# Fitting a minibinder to a bacterial DUF4926 protein

The starting design was a helical minibinder of 86 residues that took up no reliable position on its target, a bacterial DUF4926 domain-containing protein. All structures and outcomes here were computed, so experiments might show something different.

Target sequence: MKPELYQEIVLKEDWEEFNLHRGDIATLIDFVPSPTGGEDGAILEVFNVRGEAIALVTVPVSSIESLGVKQQPAGDKSPAS

Starting binder: SNLSKRELTIIFIKAALNILTKFLHLVGEKQFEQMLKIVEDTVGRARKRLREEDLTEEEIRKYFKEELEEIDKKFNKIIEEYKKQQ

Structure prediction before any mutation:
Amino acid sequence: MKPELYQEIVLKEDWEEFNLHRGDIATLIDFVPSPTGGEDGAILEVFNVRGEAIALVTVPVSSIESLGVKQQPAGDKSPAS
Amino acid sequence: SNLSKRELTIIFIKAALNILTKFLHLVGEKQFEQMLKIVEDTVGRARKRLREEDLTEEEIRKYFKEELEEIDKKFNKIIEEYKKQQ
């Protein structure tokens, strides 16, 4: 199941060329198709320890996992404005 | 309705990636990587500028509009060069 856009995700493997490691957290910005018809790419926004966005990188979708659905009060929704 | 700097930056990223994806079938893997690199570098410069300067929302929108125009030009140059190599 693909993570939702604009949610935090976690890397499932290391990416040495990006200085990224398994367990690093990033924000999913978009998906891009593969030019060769292979696996889609996930466009990630990466932060440093101070919470500053420092890089935009592309990794295979299979290398990321959503942090999961945050627990939220059920049925508590905002009416349309 | 005002948007935050982060929201405006994400809109810009999505617009740039939309342009890249539209041209995906016109290039090979090397050119796709070049186009991604251009987007990544542009976003890096934009975030630095937005952090260092106290720009208004309208100034940010103008800046991103100009950056999108530059990205489109660079992508079209990459596509034209690829066509010449085929």
């Amino acid at each position: 199941m693909k993570p939702e856009l604009y949610q935090e995700i976690v890397l499932k493997e290391d990416w040495e060329e990006f200085n990224l490691h398994r367990g690093d957290i990033a924000t999913l910005i978009d998906f891009v198709p593969s030019p060769t018809g292979g696996e889609d790419g996930a466009i990630l926004e990466v932060f440093n320890v101070r919470g500053e966005a420092i890089a935009l990188v592309t990794v295979p979708v299979s290398s990321i996992e959503s942090l999961g659905v945050k627990q939220q009060p059920a049925g508590d929704k905002s009416p349309a404005s | 309705s005002n948007l935050s700097k982060r929201e405006l930056t994400i809109i810009f990223i999505k617009a740039a990636l939309n342009i890249l994806t539209k041209f995906l079938h016109l290039v090979g893997e090397k050119q796709f990587e070049q186009m991604l690199k251009i987007v990544e570098d542009t976003v890096g410069r934009a975030r630095k500028r937005l952090r260092e300067e106290d720009l208004t929302e309208e100034e940010i929108r103008k800046y991103f509009k100009e950056e999108l125009e530059e990205i489109d030009k660079k992508f079209n140059k990459i596509i034209e060069e690829y066509k010449k190599q085929q």

Each variant was made from, and compared with, the best design up to that point, called the incumbent. Changes always refer to the binder.

## 1. F32A

This change reduced Phe32, in the binder's second helix, to alanine; the uncertain starting pose left its partners unknown. Predicted association was less favorable than for the starting design, which stayed the incumbent. The variant had no reliable pose either, so contacts could not explain the loss.

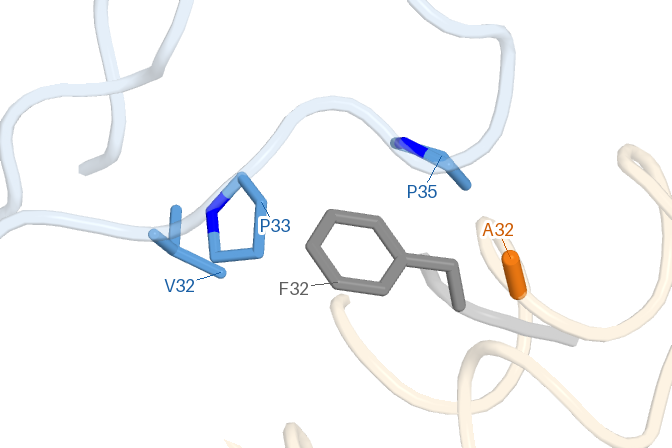
F32A with target Val32, Pro33 and Pro35, showing the old side chain in gray, the new one in orange and target residues in blue. Each close-up shows one of several predicted models, with close polar atoms joined by dashes; the discussion ignores those that don't recur across predictions.

## 2. L24I

Leu24, in the binder's first helix and also without assignable partners, became isoleucine. The variant was predicted to bind more tightly and became the incumbent. It had a defined pose, with Ile24 against the target loop of Pro33, Ser34 and Pro35. That packing may have helped settle a marginal interface, although a benefit in one background need not hold in another.

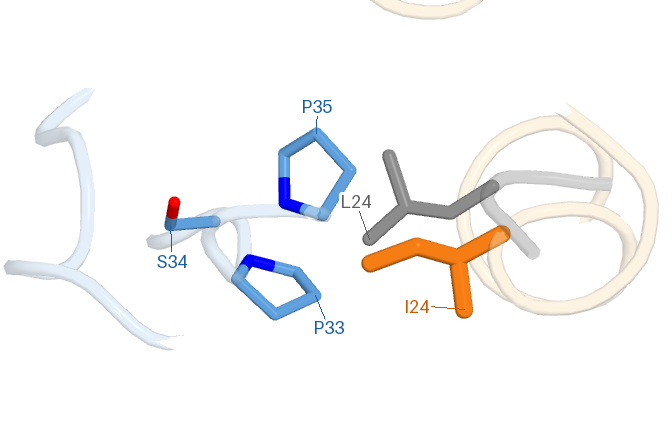
L24I beside target Pro33, Ser34 and Pro35.

## 3. L17M

Binder Leu17, which rested against target Asp30 and Ile43, became methionine. The computed effect on binding was negative, and leucine stayed. The variant could no longer be placed with confidence. Both residues are hydrophobic, so leucine's compact, branched shape probably mattered.

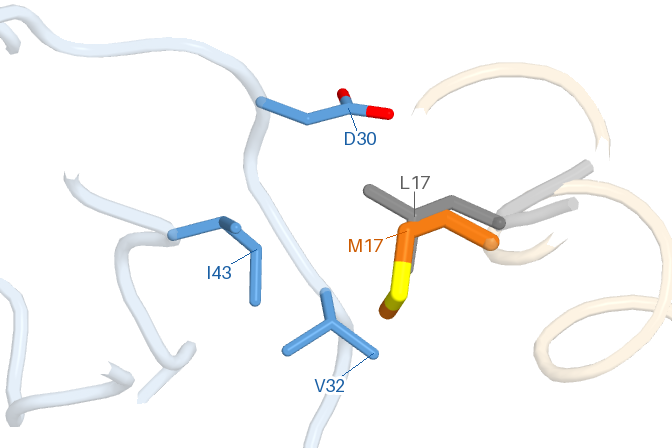
L17M with target Asp30, Val32 and Ile43.

## 4. T21R

Binder Thr21, touching target Pro33 from the first helix, became arginine. Predicted binding came out stronger, and T21R was carried forward. Arg21 kept the Pro33 contact and added a salt bridge to target Asp30 and a hydrogen bond to the backbone of target Phe31. Its reach and positive charge apparently outweighed the loss of packing between binder Glu29 and target Thr36.

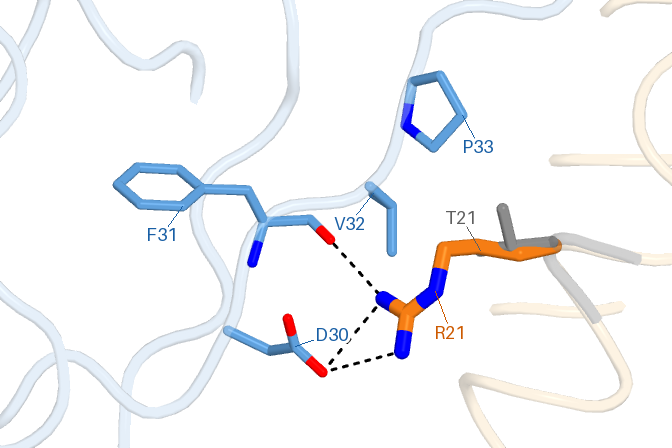
T21R alongside target Asp30, Phe31, Val32 and Pro33.

## 5. R6F+L17F

Phenylalanine replaced both binder Arg6, which formed a salt bridge with target Glu45 and touched target Phe47, and binder Leu17, which met target Asp30 and Ile43. Modelled association was far less favorable, and neither change was kept. No dependable pose remained. A lost charge pair or crowding at position 17 could have been responsible, but the two were not separated.

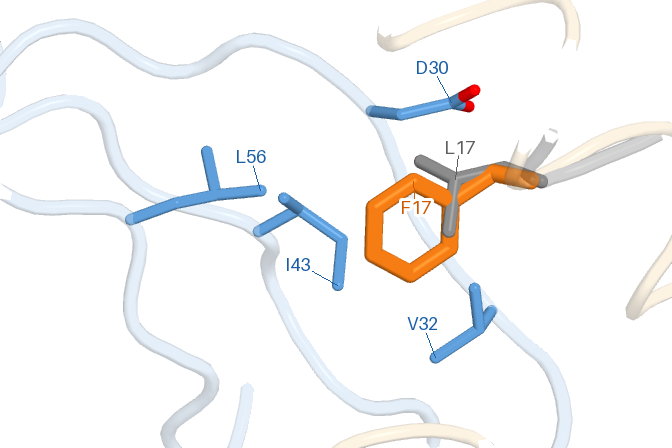
L17F laid onto the earlier design's pose, with target Asp30, Val32, Ile43 and Leu56.

## 6. I13E

Binder Ile13, lying against target Leu56 from the first helix, became glutamate. The variant was predicted to bind far less tightly and was set aside. Its placement was uncertain. Glutamate altered both shape and polarity, and either could have spoiled a close hydrophobic fit.

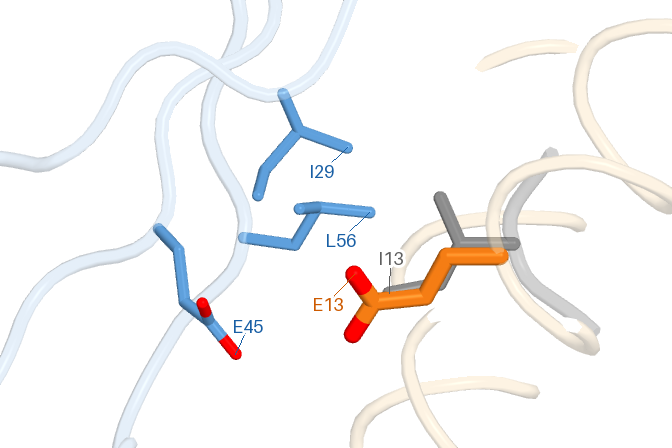
I13E laid onto the earlier design's pose, with target Ile29, Glu45 and Leu56.

## 7. I13L

The same Ile13, still paired with target Leu56, became leucine. The computed effect was strongly negative, so isoleucine stayed. Again the pose was unresolved. Leucine has the same atoms as isoleucine but branches one carbon farther from the backbone, which suggested that this site depended on shape as well as hydrophobicity.

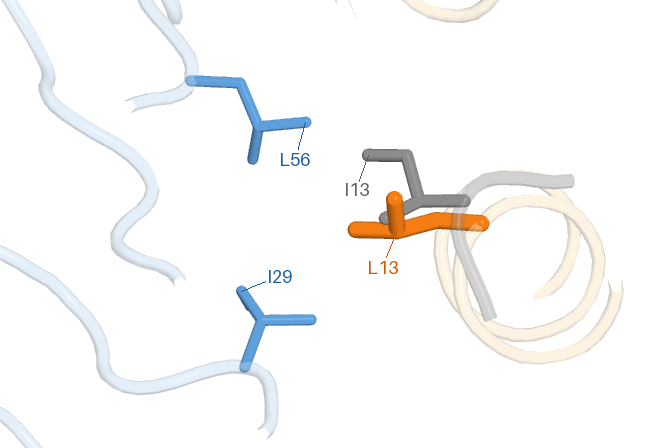
I13L near target Ile29 and Leu56.

## 8. L17Y+E29N

Binder Leu17, against target Asp30 and Ile43, became tyrosine, while binder Glu29, grazing target Pro35 and Thr36, became asparagine. Predicted binding came out far weaker, and both changes were dropped. The variant lacked a reliable pose. Methionine, phenylalanine and tyrosine at position 17 had all accompanied losses, suggesting restricted space, though E29N could have contributed here.

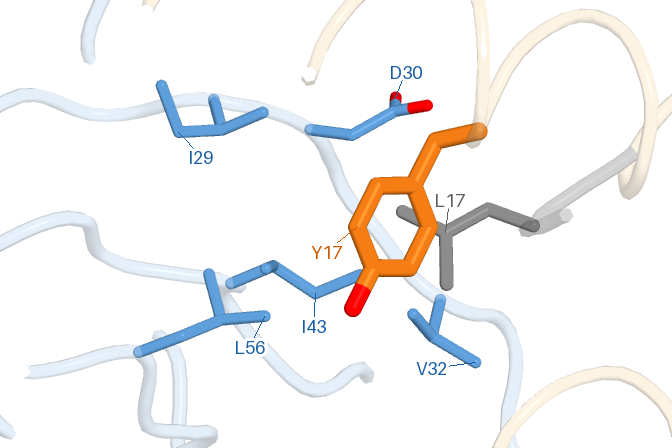
L17Y among target Ile29, Asp30, Val32, Ile43 and Leu56.

## 9. R6W+F32V

Tryptophan replaced binder Arg6, the partner of target Glu45 and Phe47, and valine replaced binder Phe32, which lay against target Val32 and Pro35. Predicted association was heavily disfavored, and the incumbent stood. No trustworthy pose emerged. Tryptophan cannot form a salt bridge and valine covers less surface than phenylalanine, so either change might have hurt.

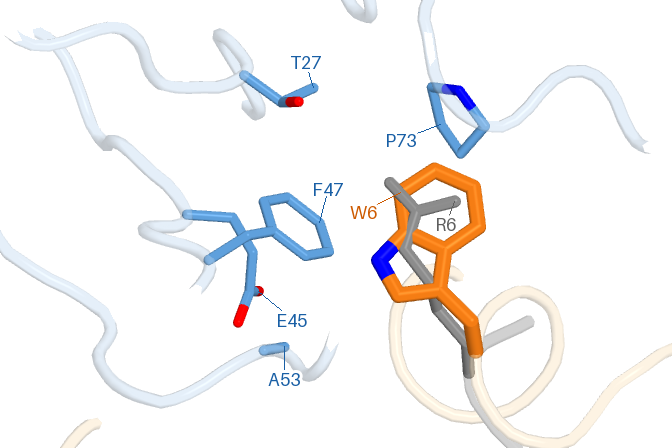
R6W with target Thr27, Glu45, Phe47, Ala53 and Pro73.

## 10. R47N

Arg47, in the binder's second helix, became asparagine. On the target, it had formed a salt bridge with Glu45, touched Ala53 and hydrogen-bonded to the Ala55 backbone. The variant was predicted to bind about as tightly as the incumbent and was not adopted.

Asn47 hydrogen-bonded to target Glu45 and met target Ala53 and Ile54. Binder Ile10 and Lys14 gained packing against target Tyr6, as did binder Ile13 against target Ile29. Meanwhile, binder Arg6 lost its salt bridge and binder Arg21 left target Pro33. These gains and losses plausibly cancelled.

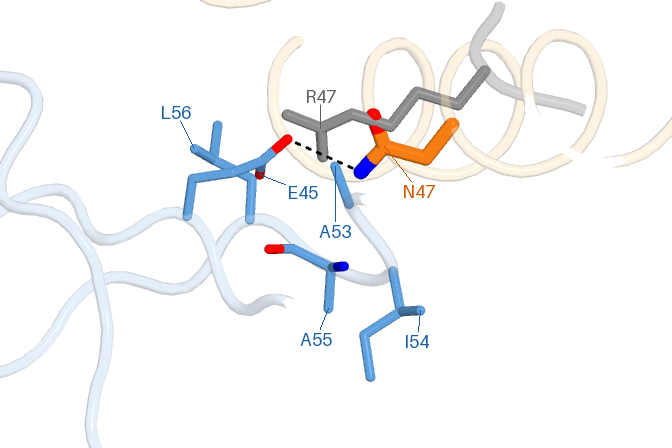
R47N beside target Glu45 and Ala53 through Leu56.

## 11. I10L

Binder Ile10, which contacted target Ile29 from the first helix, became leucine. The computed effect was flat, and isoleucine was retained. Leu10 reached the same partner, so this position seemed less particular about branching than position 13.

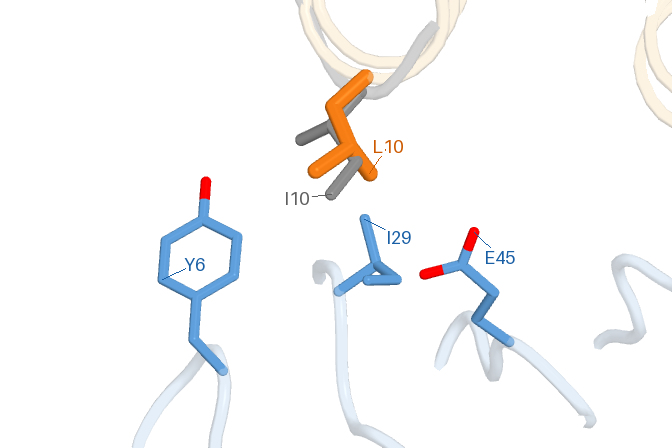
I10L with target Tyr6, Ile29 and Glu45.

## 12. E29D

Binder Glu29, in light contact with target Pro35 and Thr36, was shortened to aspartate. Predicted binding came out about equal, leaving the incumbent in place. Asp29 lay against Thr36 and hydrogen-bonded to it. Such a bond competes with water, which may explain the lack of gain.

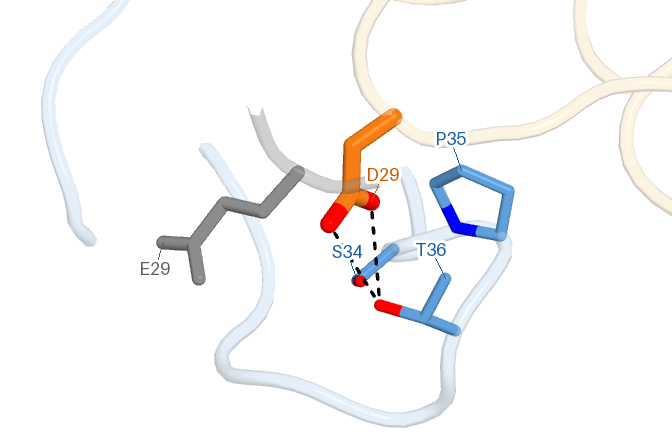
E29D next to target Ser34, Pro35 and Thr36.

## 13. E29P

The same Glu29, skimming the target loop from early in the second helix, became proline. Modelled association was less favorable, and the change was discarded. Pro29 sat against target Pro35 and Thr36, but binder Arg21 lost its contact with target Pro33. Proline restricts the backbone and may have altered how the helices met the loop.

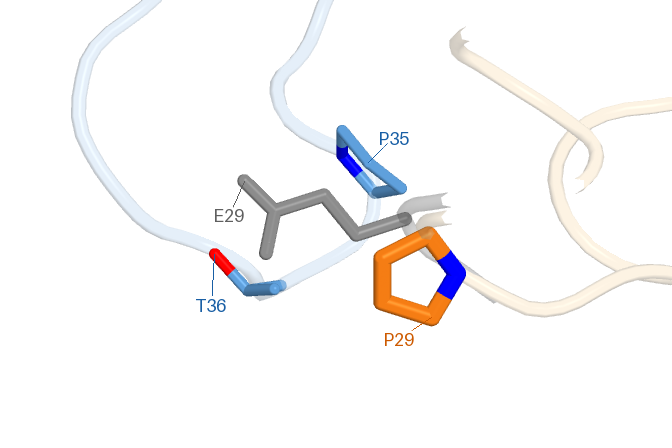
E29P near target Pro35 and Thr36.

## 14. R47Y

Binder Arg47, with its salt bridge to target Glu45 and contacts to target Ala53 and Ala55, became tyrosine. This variant was predicted to bind far more tightly and became the incumbent.

Tyr47 hydrogen-bonded to Glu45 and lay across target Glu45, Ala53, Ile54 and Ala55. Binder Arg51 gained a hydrogen bond to the Ala53 backbone, while binder Glu40 lost contact with target Leu56. Arginine, asparagine and tyrosine all engaged Glu45, so the advantage probably came from the broad, rigid ring covering more of the target's strands.

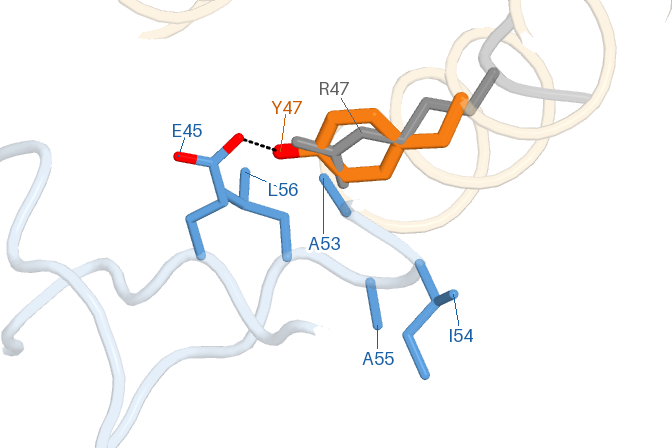
R47Y with target Glu45 and Ala53 through Leu56.

## 15. F12L+Y47R

Binder Phe12, which had no persistent target contact, became leucine, and Tyr47, spread over target Glu45 and Ala53 through Ala55, reverted to arginine. The computed effect was negative, and the incumbent held.

Leu12 likewise found no steady partner. Arg47 recovered its salt bridge but packed only against Ala53. Binder Glu40 regained target Leu56, yet it and binder Arg51 lost their backbone hydrogen bonds to target Thr58 and Ala53, respectively. Given the previous variant, removing the ring was the likely cause, though F12L was never tested alone.

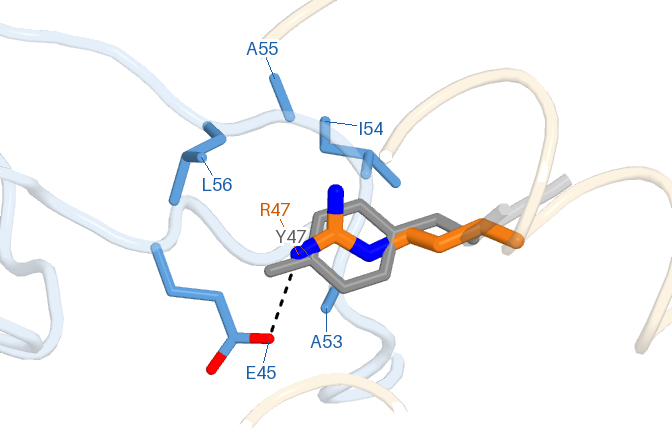
Y47R alongside target Glu45 and Ala53 through Leu56.

## 16. I24A+V27M

Binder Ile24, against target Pro33 through Pro35, became alanine, and Val27, brushing target Pro35 from a binder loop, became methionine. Predicted binding came out about equal, and neither change was kept. Neither new residue touched the target consistently. With Arg21 and Tyr47 present, the binder may have depended less on position 24, although compensation by Met27 could not be excluded.

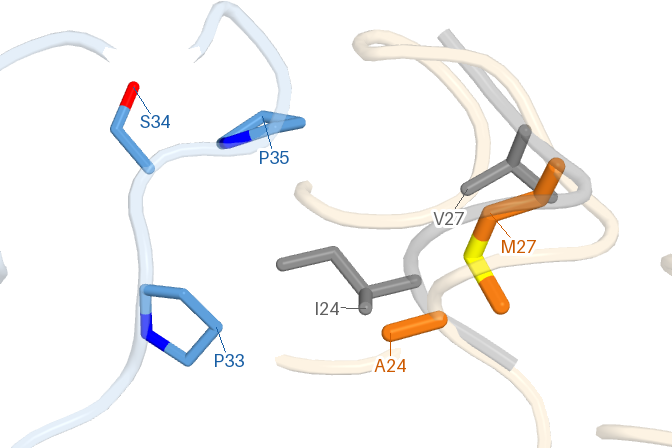
I24A+V27M beside target Pro33, Ser34 and Pro35.

## 17. I24L+E29D

Binder Ile24, on that same target loop, returned to leucine, while binder Glu29, just reaching target Pro35 and Thr36, became aspartate. Predicted association was on par with the incumbent, which remained. Leu24 met target Pro33 and Pro35, and Asp29 again touched and hydrogen-bonded to Thr36. The earlier preference for isoleucine thus appeared to depend on the rest of the interface.

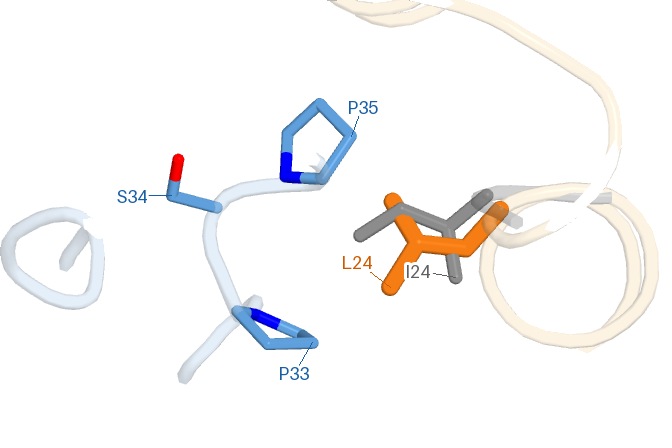
I24L with target Pro33, Ser34 and Pro35.

## 18. V27I+V39I

Two binder valines became isoleucine: Val27, which grazed target Pro35, and Val39, which grazed target Leu56 from the second helix. The variant was predicted to bind more tightly, and both changes were carried forward. Both contacts remained marginal and did not explain the gain. The added carbons may have improved the binder's own packing, but neither change could be credited individually.

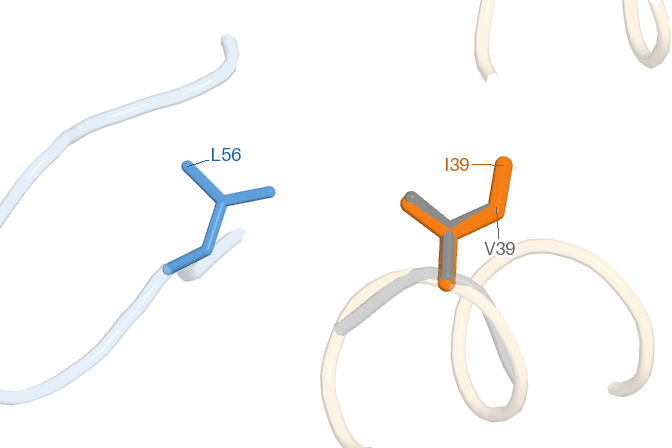
V39I near target Leu56.

## 19. K14H+R51Y

Binder Lys14 became histidine and binder Arg51 became tyrosine. The lysine had hydrogen-bonded to target Tyr6 and the backbone of target Ile29, and formed a salt bridge with target Asp30. The arginine had touched target Glu52 and bonded to the backbone of target Ala53. The computed effect was flat, and the incumbent stayed.

His14 contacted the same three residues, hydrogen-bonding to Tyr6 and Asp30, while Tyr51 reproduced the arginine's contacts. Binder Arg6 and Leu17 gained packing against target Glu45 and Val32, respectively, but binder Tyr47 lost its hold on Glu45. The exchanges may have balanced out.

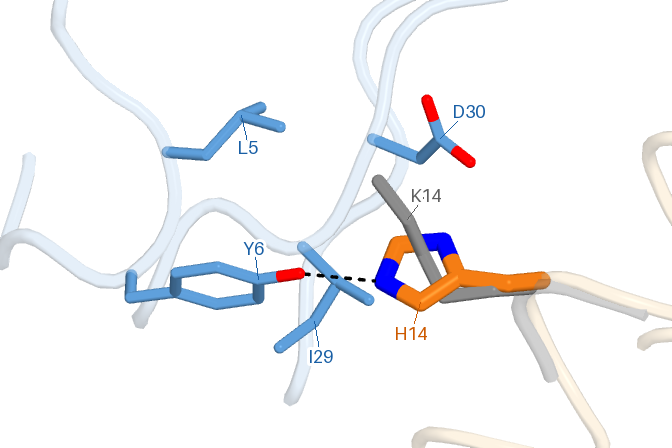
K14H among target Leu5, Tyr6, Ile29 and Asp30.

## The final design

The best design was variant 18, carrying T21R+L24I+V27I+V39I+R47Y. Its predicted binding was far better than that of the start, and its interface was modelled with confidence.

Final binder: SNLSKRELTIIFIKAALNILRKFIHLIGEKQFEQMLKIIEDTVGRAYKRLREEDLTEEEIRKYFKEELEEIDKKFNKIIEEYKKQQ

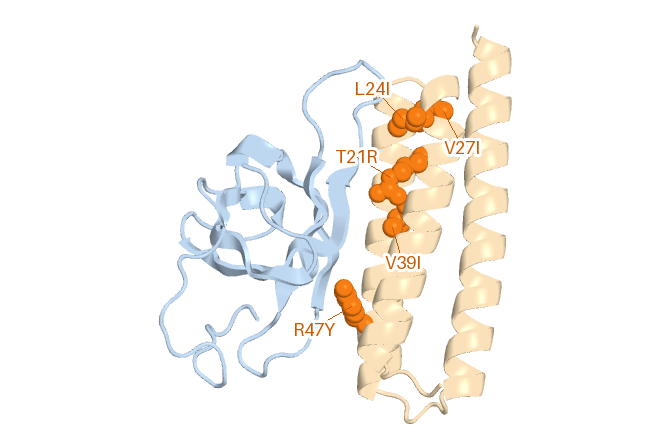
The whole final complex, with the target in pale blue, the binder in pale orange and side chains that differ from the start as orange spheres.

## What this target wants from a binder

The predictions favored two helices laid across the target's strands, with closely fitted hydrophobic side chains: binder Ile10 on target Ile29, binder Ile13 and Val43 on target Leu56, and binder Leu17 on target Ile43. Binder Phe32 supplied a broad surface against target Val32 and Pro35. At binder position 47, they strongly favored tyrosine, whose ring covered target Ala53 through Ala55 while it hydrogen-bonded to target Glu45.

Around this center, the favored design met the target's acids with basic residues: binder Arg6 for target Glu45, and binder Lys14 and Arg21 for target Asp30. Binder Glu40 and Arg51 bonded to the target backbone at Thr58 and Ala53. There was some latitude, since leucine at 10 and aspartate at 29 were tolerated, as were paired changes involving position 24 and the combination K14H+R51Y.

The predictions argued against replacing binder Ile13 even with leucine, putting methionine at 17, shrinking Phe32 to alanine or placing proline at 29. Aromatic residues at binder positions 6 and 17 also fared poorly, though they were tested only alongside other changes.